# Sequence changes in a designed minibinder for a bacterial vWA domain

## The site and the starting design

The site poses a mixed chemical problem. Greasy and aromatic patches lie beside charged side chains on a helix and in loops, and next to them runs a strand whose backbone can pair with a partner strand. A binder has to cover the first, answer the second and align with the third, all with one small fold.

The target is a vWA domain-containing protein from Gammaproteobacteria, and the sequence shown may be only one domain of it. The binder is a minibinder of 63 residues. Structures and outcomes alike are computed, not measured: a prediction model's view of the interface, rather than an assay, decides each label, so whether any design really binds is unknown.

Target sequence: MSHEAQISRTSPTAFLFLVDQSGSMMDKMSSGRTKAEFVSDVLNKTLMDLITRCSKSEGIRDYFDIGVLGYGHQGVTNGFGSTLGSQVMNPISLLEQNPLRVEDRKRKMDDGAGGILEVAVKFPMWFEPTANGGTPMRAALTKAAEVLAEWCDAHPDSYPPTILHVTDGESNDGDPEEIANHLSQIGTNDGPVLIYNLHVSALSNSPIIRGGPTCLNN

Starting binder sequence: EKTEEEIKKEERKELAEIVKELEGEEAAKKVKKMKSSPVLILYLIGKNFLDDGKLPLYIYKNN

A model of the two together, with the target as the first chain:
């Protein structure tokens, strides 16, 4: 049986984000934000949501190790900076302690009468929007394989890591599918690494899921 | 005419159906119970894509 290990503070799992930072990510969306800015906002909000789910009265429970790798003109880079940037994978409690900054933003809410109310919210930033250069997708997946092989060796009985690959394009440095297939052979005793691709497009107003068989039993 | 909150609720329901198609009904149910699985992270990131910009998002699993 795979993908059944209980996630705990002594046996965490890992989420590794691979984020496309190529030049096409400077393209504007209908909102006026670039794709890079939109993805950064979504990622930071997702990290905040994860932290909230780990928050208990006694502090943050370290259920997850989190990493972000960007890829663009400088090749593959750590998406975290400052204290978090000394390693790729960081426990979620360290993320909670070390945002790059906290921005004041507005969130629109329904006022219950058909109107719109804007509410001030705090928005922590861990990952900056960046878009420049080519799309070295194969190199990014190769780095992810190296990072997660080491992680799995250190966590042999943990729930296997999940890669979330956010991109708007195709590779310019070879066939990333071959590396993705080999990466799914890395794992813990509870099974192989999972890979999900999140393709960002400005061409449709609705999400479309393209499901295929996985290396996992579904 | 639907309110913005009603539209967001419908989009989250649609996302849950997408997760159900990818991972099955039991996985989709676990998202609501804070189970630490890939379904949780897919739900959170997908919800945030839908809530923040209605950008078309294609999610697929590699072999």
């Amino acid at each position: 049986m795979s993908h059944e290990a209980q996630i705990s503070r002594t046996s965490p799992t890992a989420f590794l984000f691979l984020v496309d930072q190529s030049g096409s990510m400077m393209d504007k969306m209908s909102s006026g934000r670039t794709k890079a800015e939109f993805v950064s906002d979504v990622l930071n909000k997702t990290l905040m949501d994860l932290i909230t789910r780990c928050s208990k009265s006694e502090g943050i429970r370290d259920y997850f190790d989190i990493g972000v790798l960007g890829y663009g003109h400088q090749g593959v880079t750590n998406g975290f900076g400052s204290t978090l940037g000394s390693q790729v994978m960081n426990p979620i409690s360290l993320l909670e302690q070390n945002p790059l900054r906290v921005e004041d933003r507005k969130r629109k809410m329904d006022d219950g009468a058909g109107g719109i109310l804007e509410v001030a919210v705090k928005f922590p930033m861990w990952f900056e929007p960046t878009a420049n250069g080519g799309t070295p997708m194969r190199a990014a997946l190769t780095k992810a394989a190296e990072v997660l092989a080491e992680w799995c060796d250190a966590h042999p009985d943990s729930y296997p890591p999940t890669i979330l690959h956010v991109t708007d394009g195709e590779s310019n440095d070879g066939d990333p599918e071959e590396i993705a297939n080999h990466l799914s052979q890395i794992g813990t005793n509870d099974g192989p690494v999972l890979i999900y691709n999140l393709h960002v497009s400005a061409l449709s107003n609705s999400p479309i899921i393209r499901g295929g068989p996985t290396c996992l039993n579904n | 005419e639907k309110t913005e909150e009603e539209i967001k609720k419908e989009e989250r329901k649609e996302l849950a159906e997408i997760v159900k198609e990818l991972e099955g009904e039991e996985a989709a149910k676990k998202v609501k119970k804070m189970k630490s699985s890939p379904v949780l992270i897919l739900y959170l990131i997908g919800k945030n894509f839908l809530d923040d910009g209605k950008l078309p998002l294609y999610i697929y699993k590699n072999n």

In the starting model, the binder's third helix (P38 to F49) covers target residues F15, F17, T46 and L164, while binder K47 forms a salt bridge with target D49. The binder's strand, from P56 to K61, pairs with the target strand through backbone hydrogen bonds to N197, H199 and S201. Binder I18 and L22, on the first helix, touch target I209.

Each candidate below changes the reference, meaning the best design so far. Its changes are kept only if it ranks better.

## I41V, L44I, L57R and N62D

This candidate makes two changes on helix 3, I41V and L44I, one on the strand, L57R, and one in the closing loop, N62D. Predicted binding is reduced, and the starting design remains the reference. There, I41 sits against target F15, F17, T46 and L164, L44 against D49, L50 and R53, and L57 against L198, H199 and V200, while N62 hydrogen-bonds with I195 and N197. The changed binder has no reliably modelled placement, so its new contacts cannot be read. One plausible factor is L57R, which puts a charge where leucine met largely nonpolar neighbors, but the four changes are not separated.

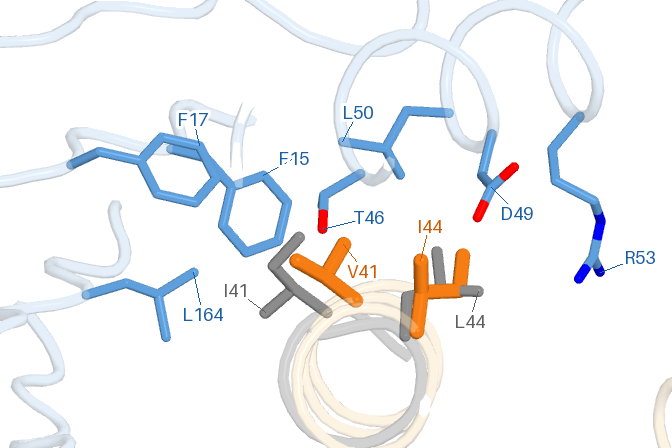
Close-up of I41V and L44I near target F15, F17, L50 and L164, with the old side chains gray, the new ones orange and the target's residues blue. Only one of the repeated predictions is pictured each time, with dashes for its possible hydrogen bonds; the text goes by what most predictions agree on, which may be fewer bonds.

## L40V and Y58L

Here L40V shortens a helix 3 side chain and Y58L removes an aromatic ring from the strand. Predicted binding is unchanged, so neither change is kept. L40 rests on target R53 in the reference; V40 makes only marginal contact with F15, L50 and R53. L58 keeps the backbone hydrogen bond with H199 but loses the ring's contacts with H199 and I208. Contacts from binder I18 and L22 to I209 also disappear. The preserved backbone pairing may explain why so much lost side-chain contact costs so little.

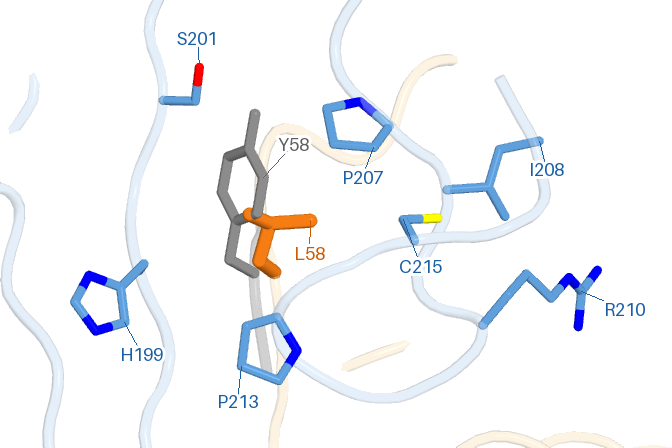
Close-up of Y58L near target H199, S201 and I208.

## N48Q, K54E, P56K and N62L

Four changes arrive together: N48Q at the end of helix 3, K54E in the loop before the strand, P56K at the strand's start and N62L after it. The candidate ranks better and becomes the reference, carrying all four forward. Q48 keeps its hydrogen bond to target D49, loses the one to T46 and gains contact with V42. K54 had only fleeting contact with S204 and N205, whereas E54 forms a salt bridge with R33, hydrogen-bonds with S31 and touches M29 and F38. K56 keeps the backbone bond to S201 and reaches L203 and C215. L62 retains its backbone bond to I195 but gives up the side-chain bond to N197. The binder also shifts in its pose. The opposite charges of E54 and R33 offer a likely reason for part of the gain, though the bundle does not isolate it.

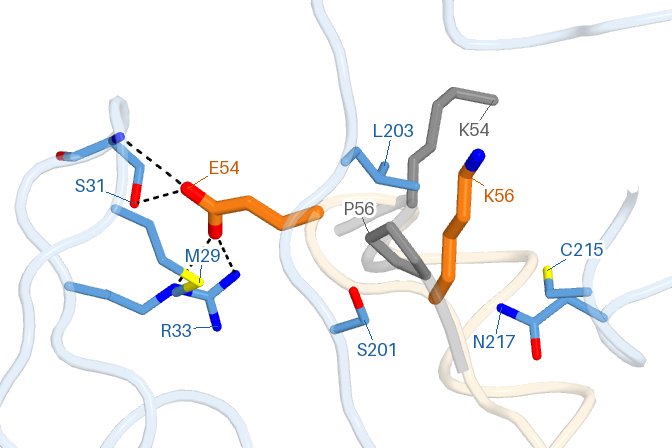
Close-up of P56K and K54E near target S31, R33, S201 and L203.

## E4R and I41Q

E4R reverses a charge on helix 1, and I41Q places a polar amide in the middle of helix 3. Predicted binding is much weaker, and the reference stands. Binder E4 has no lasting contact with the target at this stage, while I41 lies against F15, F17 and L164. No dependable pose emerges for the new binder. The likelier weak point is glutamine's polarity against that nonpolar cluster, although E4R cannot be excluded.

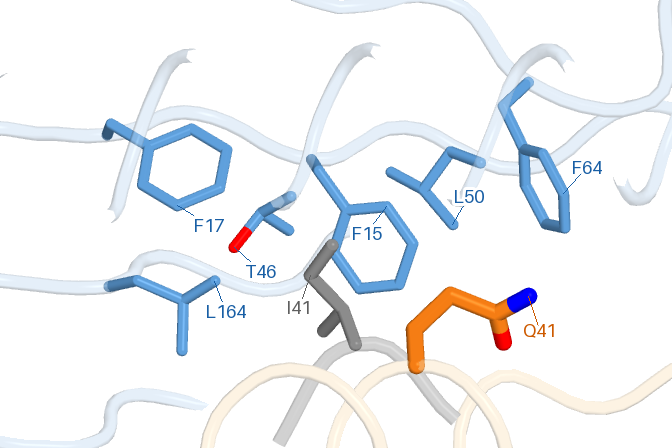
Close-up of I41Q near target F15, F17, F64 and L164.

## E54N

A single change, E54N, swaps the loop's acid for a neutral amide. It is predicted to impair binding and is dropped. In the reference, E54 bridges to target R33, hydrogen-bonds with S31 and touches M29 and F38. The model does not place the N54 version with confidence, so its replacement contacts are unknown. Because this change stands alone, the loss belongs to it, and the missing negative charge opposite R33 is the probable cause.

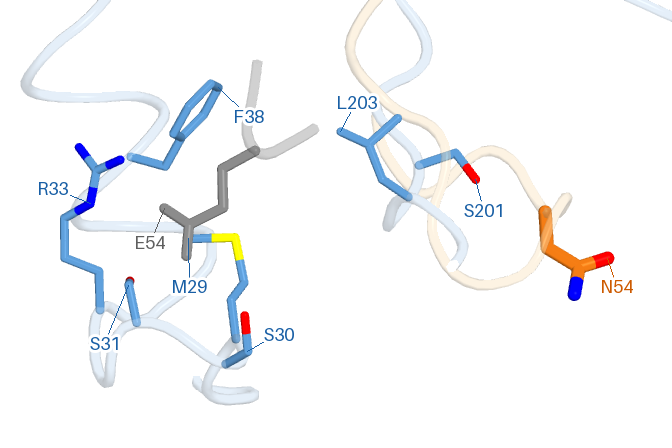
Close-up of E54N near target S31, R33 and F38, with the variant laid onto the earlier design's pose.

## K8R and F49N

K8R exchanges one basic side chain for another on helix 1, and F49N replaces an aromatic ring at the end of helix 3. Predicted affinity is level with the reference, which is retained. K8 sits near target K56, a like charge; R8 finds no lasting contact. F49 covers F38, V42 and V200, whereas N49 only grazes F38. Elsewhere, binder E54 trades its salt bridge with R33 for a hydrogen bond to S30, and L40 gains contact with L50. These new contacts may offset the lost ring, but the contacts alone do not settle the matter.

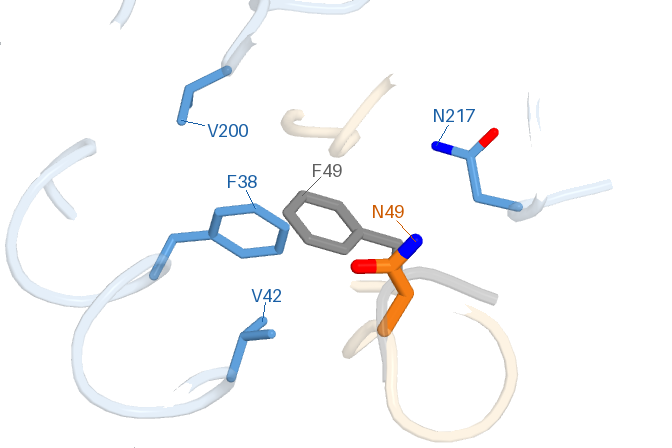
Close-up of F49N near target F38, V42 and V200.

## K56T

At the start of the binder's strand, K56T replaces a long, charged side chain with a short hydroxyl-bearing one. Predicted binding is unchanged, and K56 stays. Both versions keep the backbone hydrogen bond to target S201. The lysine side chain touches L203 and C215; the threonine side chain instead hydrogen-bonds to the backbone of L203 and N205. Polar contacts probably replace what the longer chain supplied.

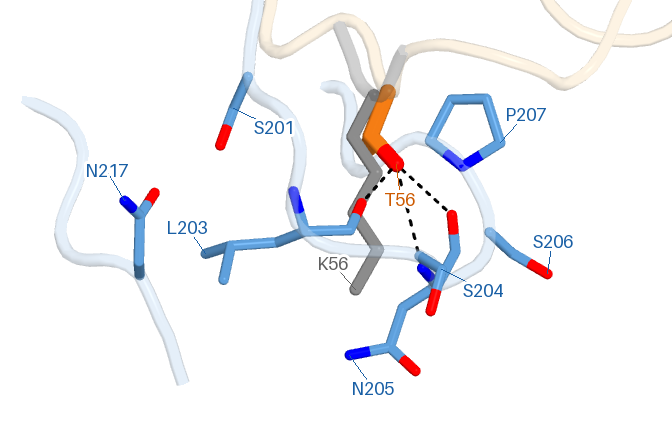
Close-up of K56T near target S201, L203 and N205.

## P38D

P38D puts an acid at the beginning of helix 3. The change is predicted to improve binding, and it joins the reference. P38 touches target F15 and Y159; after a shift in pose, D38 contacts Y196 and hydrogen-bonds with it. Binder I45 loses its contact with F17 along the way. As the only change, P38D accounts for the gain, probably because aspartate can form a polar bond with the tyrosine that proline's hydrocarbon side chain cannot.

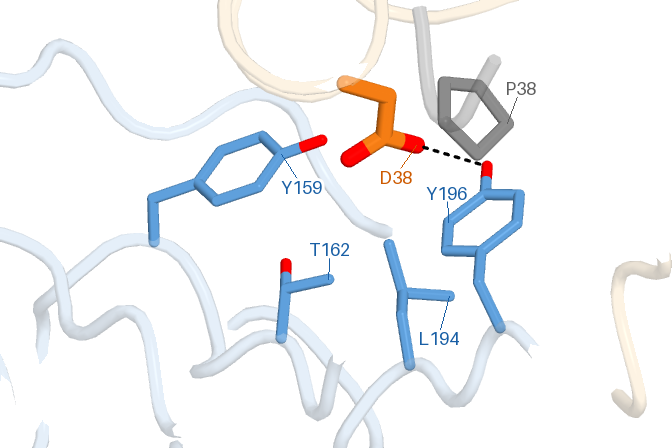
Close-up of P38D near target Y159, T162 and Y196, with the old binder laid onto the new pose.

## L42I

L42I moves a branch within a side chain of the same size on helix 3. The candidate ranks level with the reference, and L42 is retained. Leucine touches target Y196; isoleucine touches Y196 and L164. The pose shifts as well, costing binder E11 its salt bridge with R53 and L44 its contact with D49, while I18 gains R53. Similar size and greasiness fit the flat result.

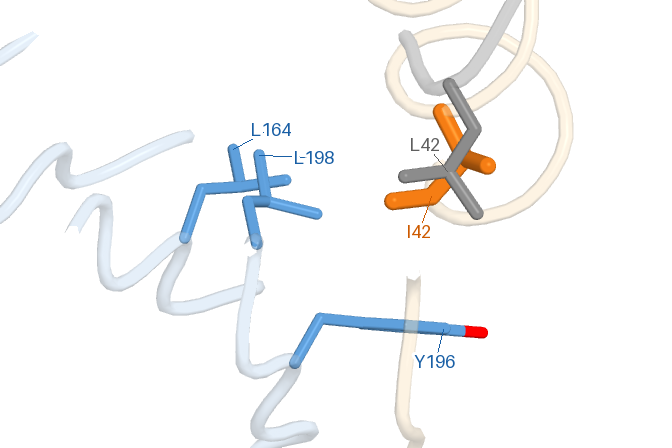
Close-up of L42I near target L164, Y196 and L198.

## K30V, I45T, L55F and L62R

This candidate combines K30V on helix 2, I45T on helix 3, L55F at the start of the strand and L62R in the closing loop. It ranks far worse, and nothing is carried forward. V30 gains contact with target N217. T45 keeps L198 but loses T46 and L164, and F55 keeps M29, F38 and V200 but loses K35 and A202. R62 holds its backbone bond to I195, yet no longer touches A180. Swapping greasy side chains for polar or charged ones at 45 and 62 may contribute, but no single change can be blamed.

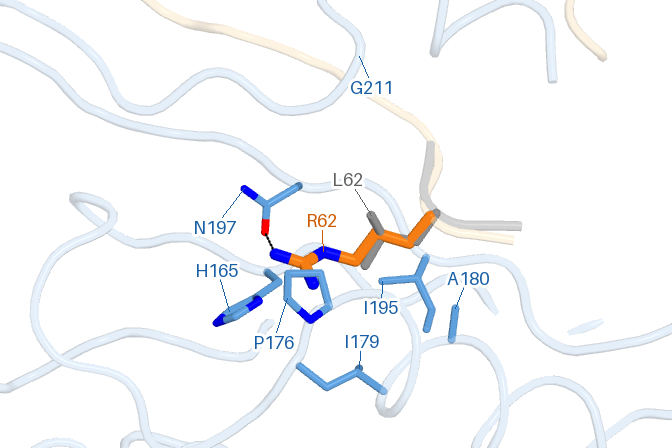
Close-up of L62R near target A180, I195 and N197.

## K35S and K61P

K35S shortens a loop side chain just before helix 3, and K61P places a proline at the end of the strand. Predicted binding is stronger, so both changes enter the reference. K35 forms a salt bridge with target E4 and touches H3 and Y159; S35 gives these up for a hydrogen bond to Y159. Position 61 rests on Y196 before and after. Binder D38 gains a hydrogen bond to T162, and Q48 gains bonds to T46 and to the backbone of V42. This wider polar network plausibly helps, without showing which change matters more.

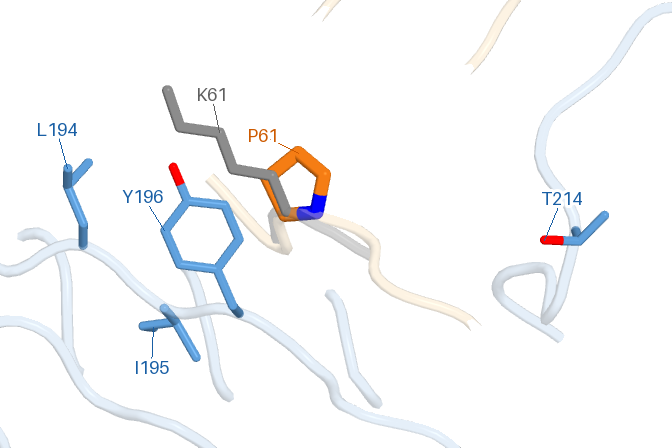
Close-up of K61P near target L194, I195 and Y196.

## N63F

N63F turns the binder's last residue from a polar amide into an aromatic ring. Predicted affinity does not move, and N63 is kept. Asparagine hydrogen-bonds to target S184 and to the backbone of V193 and I195. Phenylalanine instead touches A180 and I195. Nonpolar contact seems to make up for the lost polar bonds.

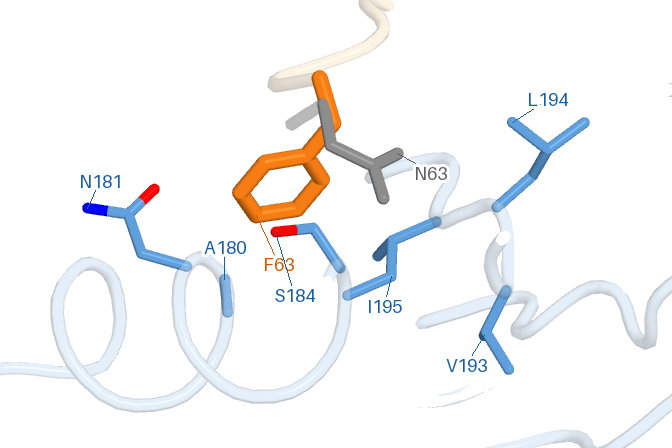
Close-up of N63F near target A180, S184, V193 and I195.

## L44I and D52Q

L44I returns on helix 3, now beside D52Q in the loop that follows. Predicted binding is far weaker, leaving the reference as it was. L44 touches target D49 and L50; I44 touches F15 and L50. D52 forms a salt bridge with R33, which neutral Q52 cannot, though Q52 still reaches F38 and gains V42. The shifted pose brings binder E4 into a salt bridge with R53 but removes S35 from Y159. Losing a charge pair is a reasonable partial explanation, with L44I's share unresolved.

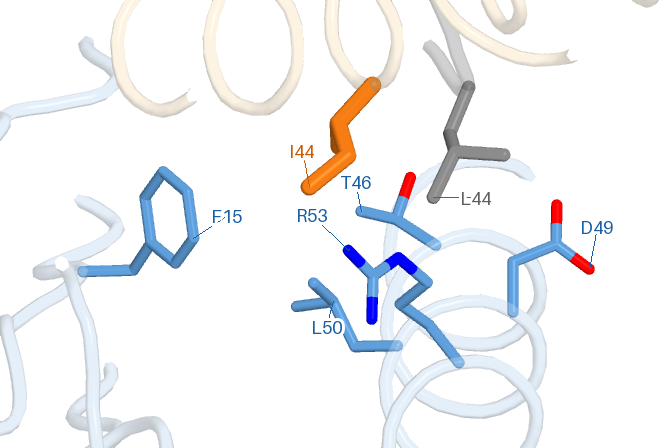
Close-up of L44I near target F15, D49, L50 and R53.

## K56P

K56P restores the starting design's proline at the head of the strand. On its own, it ranks worse than the reference and is not kept. The backbone hydrogen bond to target S201 survives, but the side chain now touches S201 instead of L203. Binder Q48 also loses its bonds to T46 and the V42 backbone while regaining one to D49. The likely cost is reach: lysine and threonine both engage L203 in their models, and the compact proline does not.

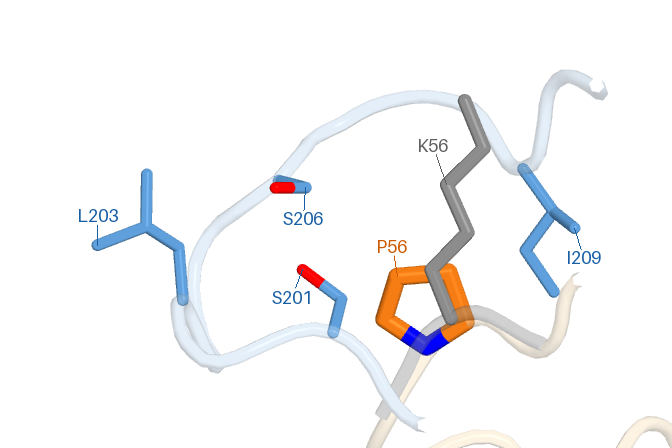
Close-up of K56P near target S201 and L203.

## L55V and L57T

L55V and L57T trim two neighboring leucines on the strand. Predicted binding is reduced, and both leucines remain. L55 lies against target M29, F38 and V200, but V55 only brushes S206 and P207. L57 touches L198, whereas T57 has no lasting contact. In the shifted pose, binder E4 gains a salt bridge with R53 as S35 and D38 lose Y159 and T162. The shrinking nonpolar contact probably matters, though the pair is not resolved.

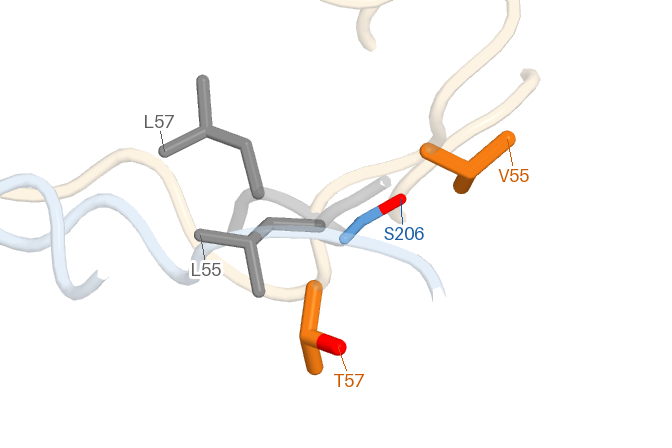
Close-up of L55V and L57T near target S206, with the old binder laid onto the new pose.

## K8Q and L55A

K8Q removes a positive charge from helix 1, and L55A cuts a strand side chain down to a methyl group. The candidate ranks better, and both changes become part of the reference. K8 has no lasting contact, and Q8 merely grazes target R53. A55 keeps F38 but gives up M29 and V200. Meanwhile, binder E4 gains a salt bridge with R53, and E54 gains a backbone hydrogen bond with L203. Those additions fit the improvement, but the contacts do not show which change brings it.

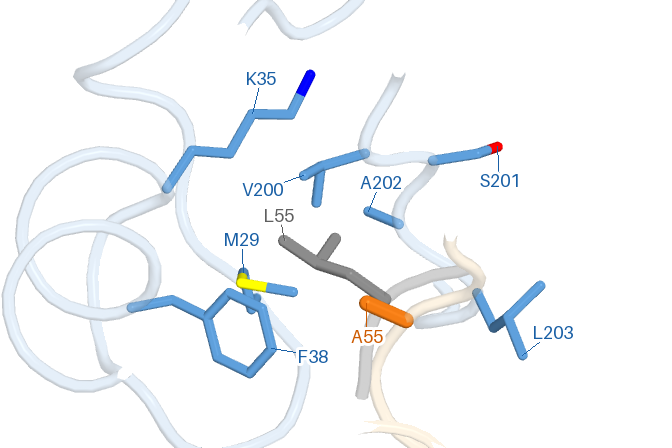
Close-up of L55A near target M29, F38, V200 and L203.

## I7K and L44F

I7K introduces a positive charge on helix 1, and L44F enlarges a helix 3 side chain. Predicted binding is much weaker, and neither change is adopted. I7 touches target R53; K7 still does, but also lies near K56, another positive charge. F44 keeps D49 and L50 and adds R53. Binder K47 loses its salt bridge with D49, and Q48 loses its bond to the V42 backbone. Repulsion between like charges around K7 is a sensible suspect, but L44F may share the cost.

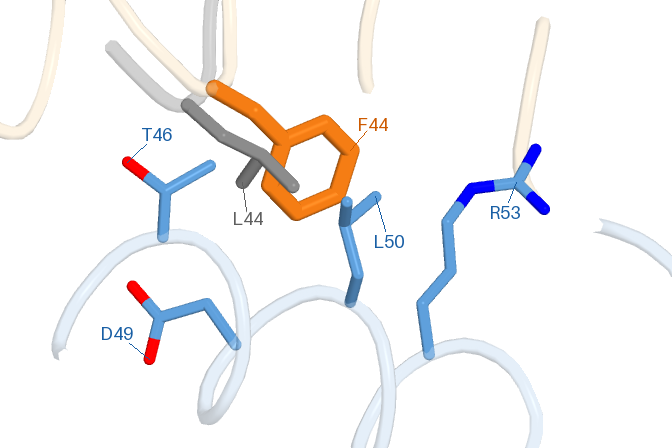
Close-up of L44F near target T46, D49, L50 and R53.

## The final design

The best design overall is the reference that carries K8Q, K35S, P38D, N48Q, K54E, L55A, P56K, K61P and N62L. It ranks far better than the starting design, and its interface is modelled with confidence.

Final binder sequence: EKTEEEIQKEERKELAEIVKELEGEEAAKKVKKMSSSDVLILYLIGKQFLDDGEAKLYIYPLN

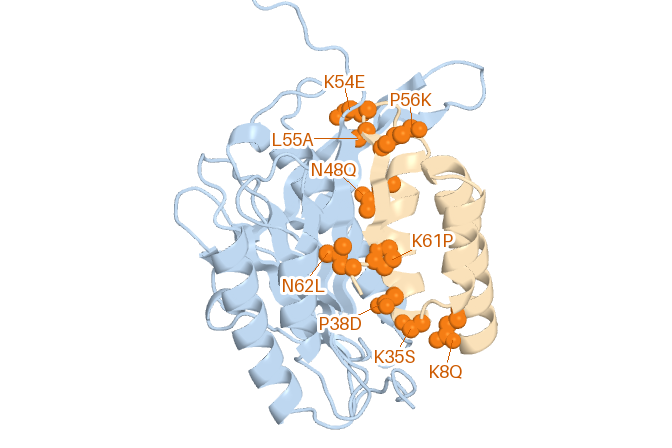
The whole final complex, with the target pale blue, the binder pale orange and the side chains that differ from the start shown as orange spheres.

## What this target wants from a binder

The predictions favor a nonpolar core on helix 3. I41 faces target F15, F17 and L164, and the candidate with glutamine there falls sharply, though E4R accompanies it. L44 is best left as leucine: isoleucine and phenylalanine appear only in weaker candidates, always with other changes. Position 42 accepts leucine or isoleucine.

Polar groups pay off where they have partners. An acid at 38 meets Y196, and an acid at 54 meets R33; single changes support both. D52 also pairs with R33, but its value is less certain. Near R53 and K56, added positive charge looks risky on helix 1, although K8R is tolerated alongside F49N.

Along the strand, the predictions favor keeping the backbone pairing with N197, H199 and S201 and choosing side chains position by position. Lysine or threonine suits 56 better than proline. Leucine at 57 looks preferable to arginine or threonine, and alanine at 55 appears in a stronger candidate while valine and phenylalanine appear in weaker ones, all within combinations. Leucine at 62 is similarly favored over aspartate or arginine, while 63 accepts asparagine or phenylalanine.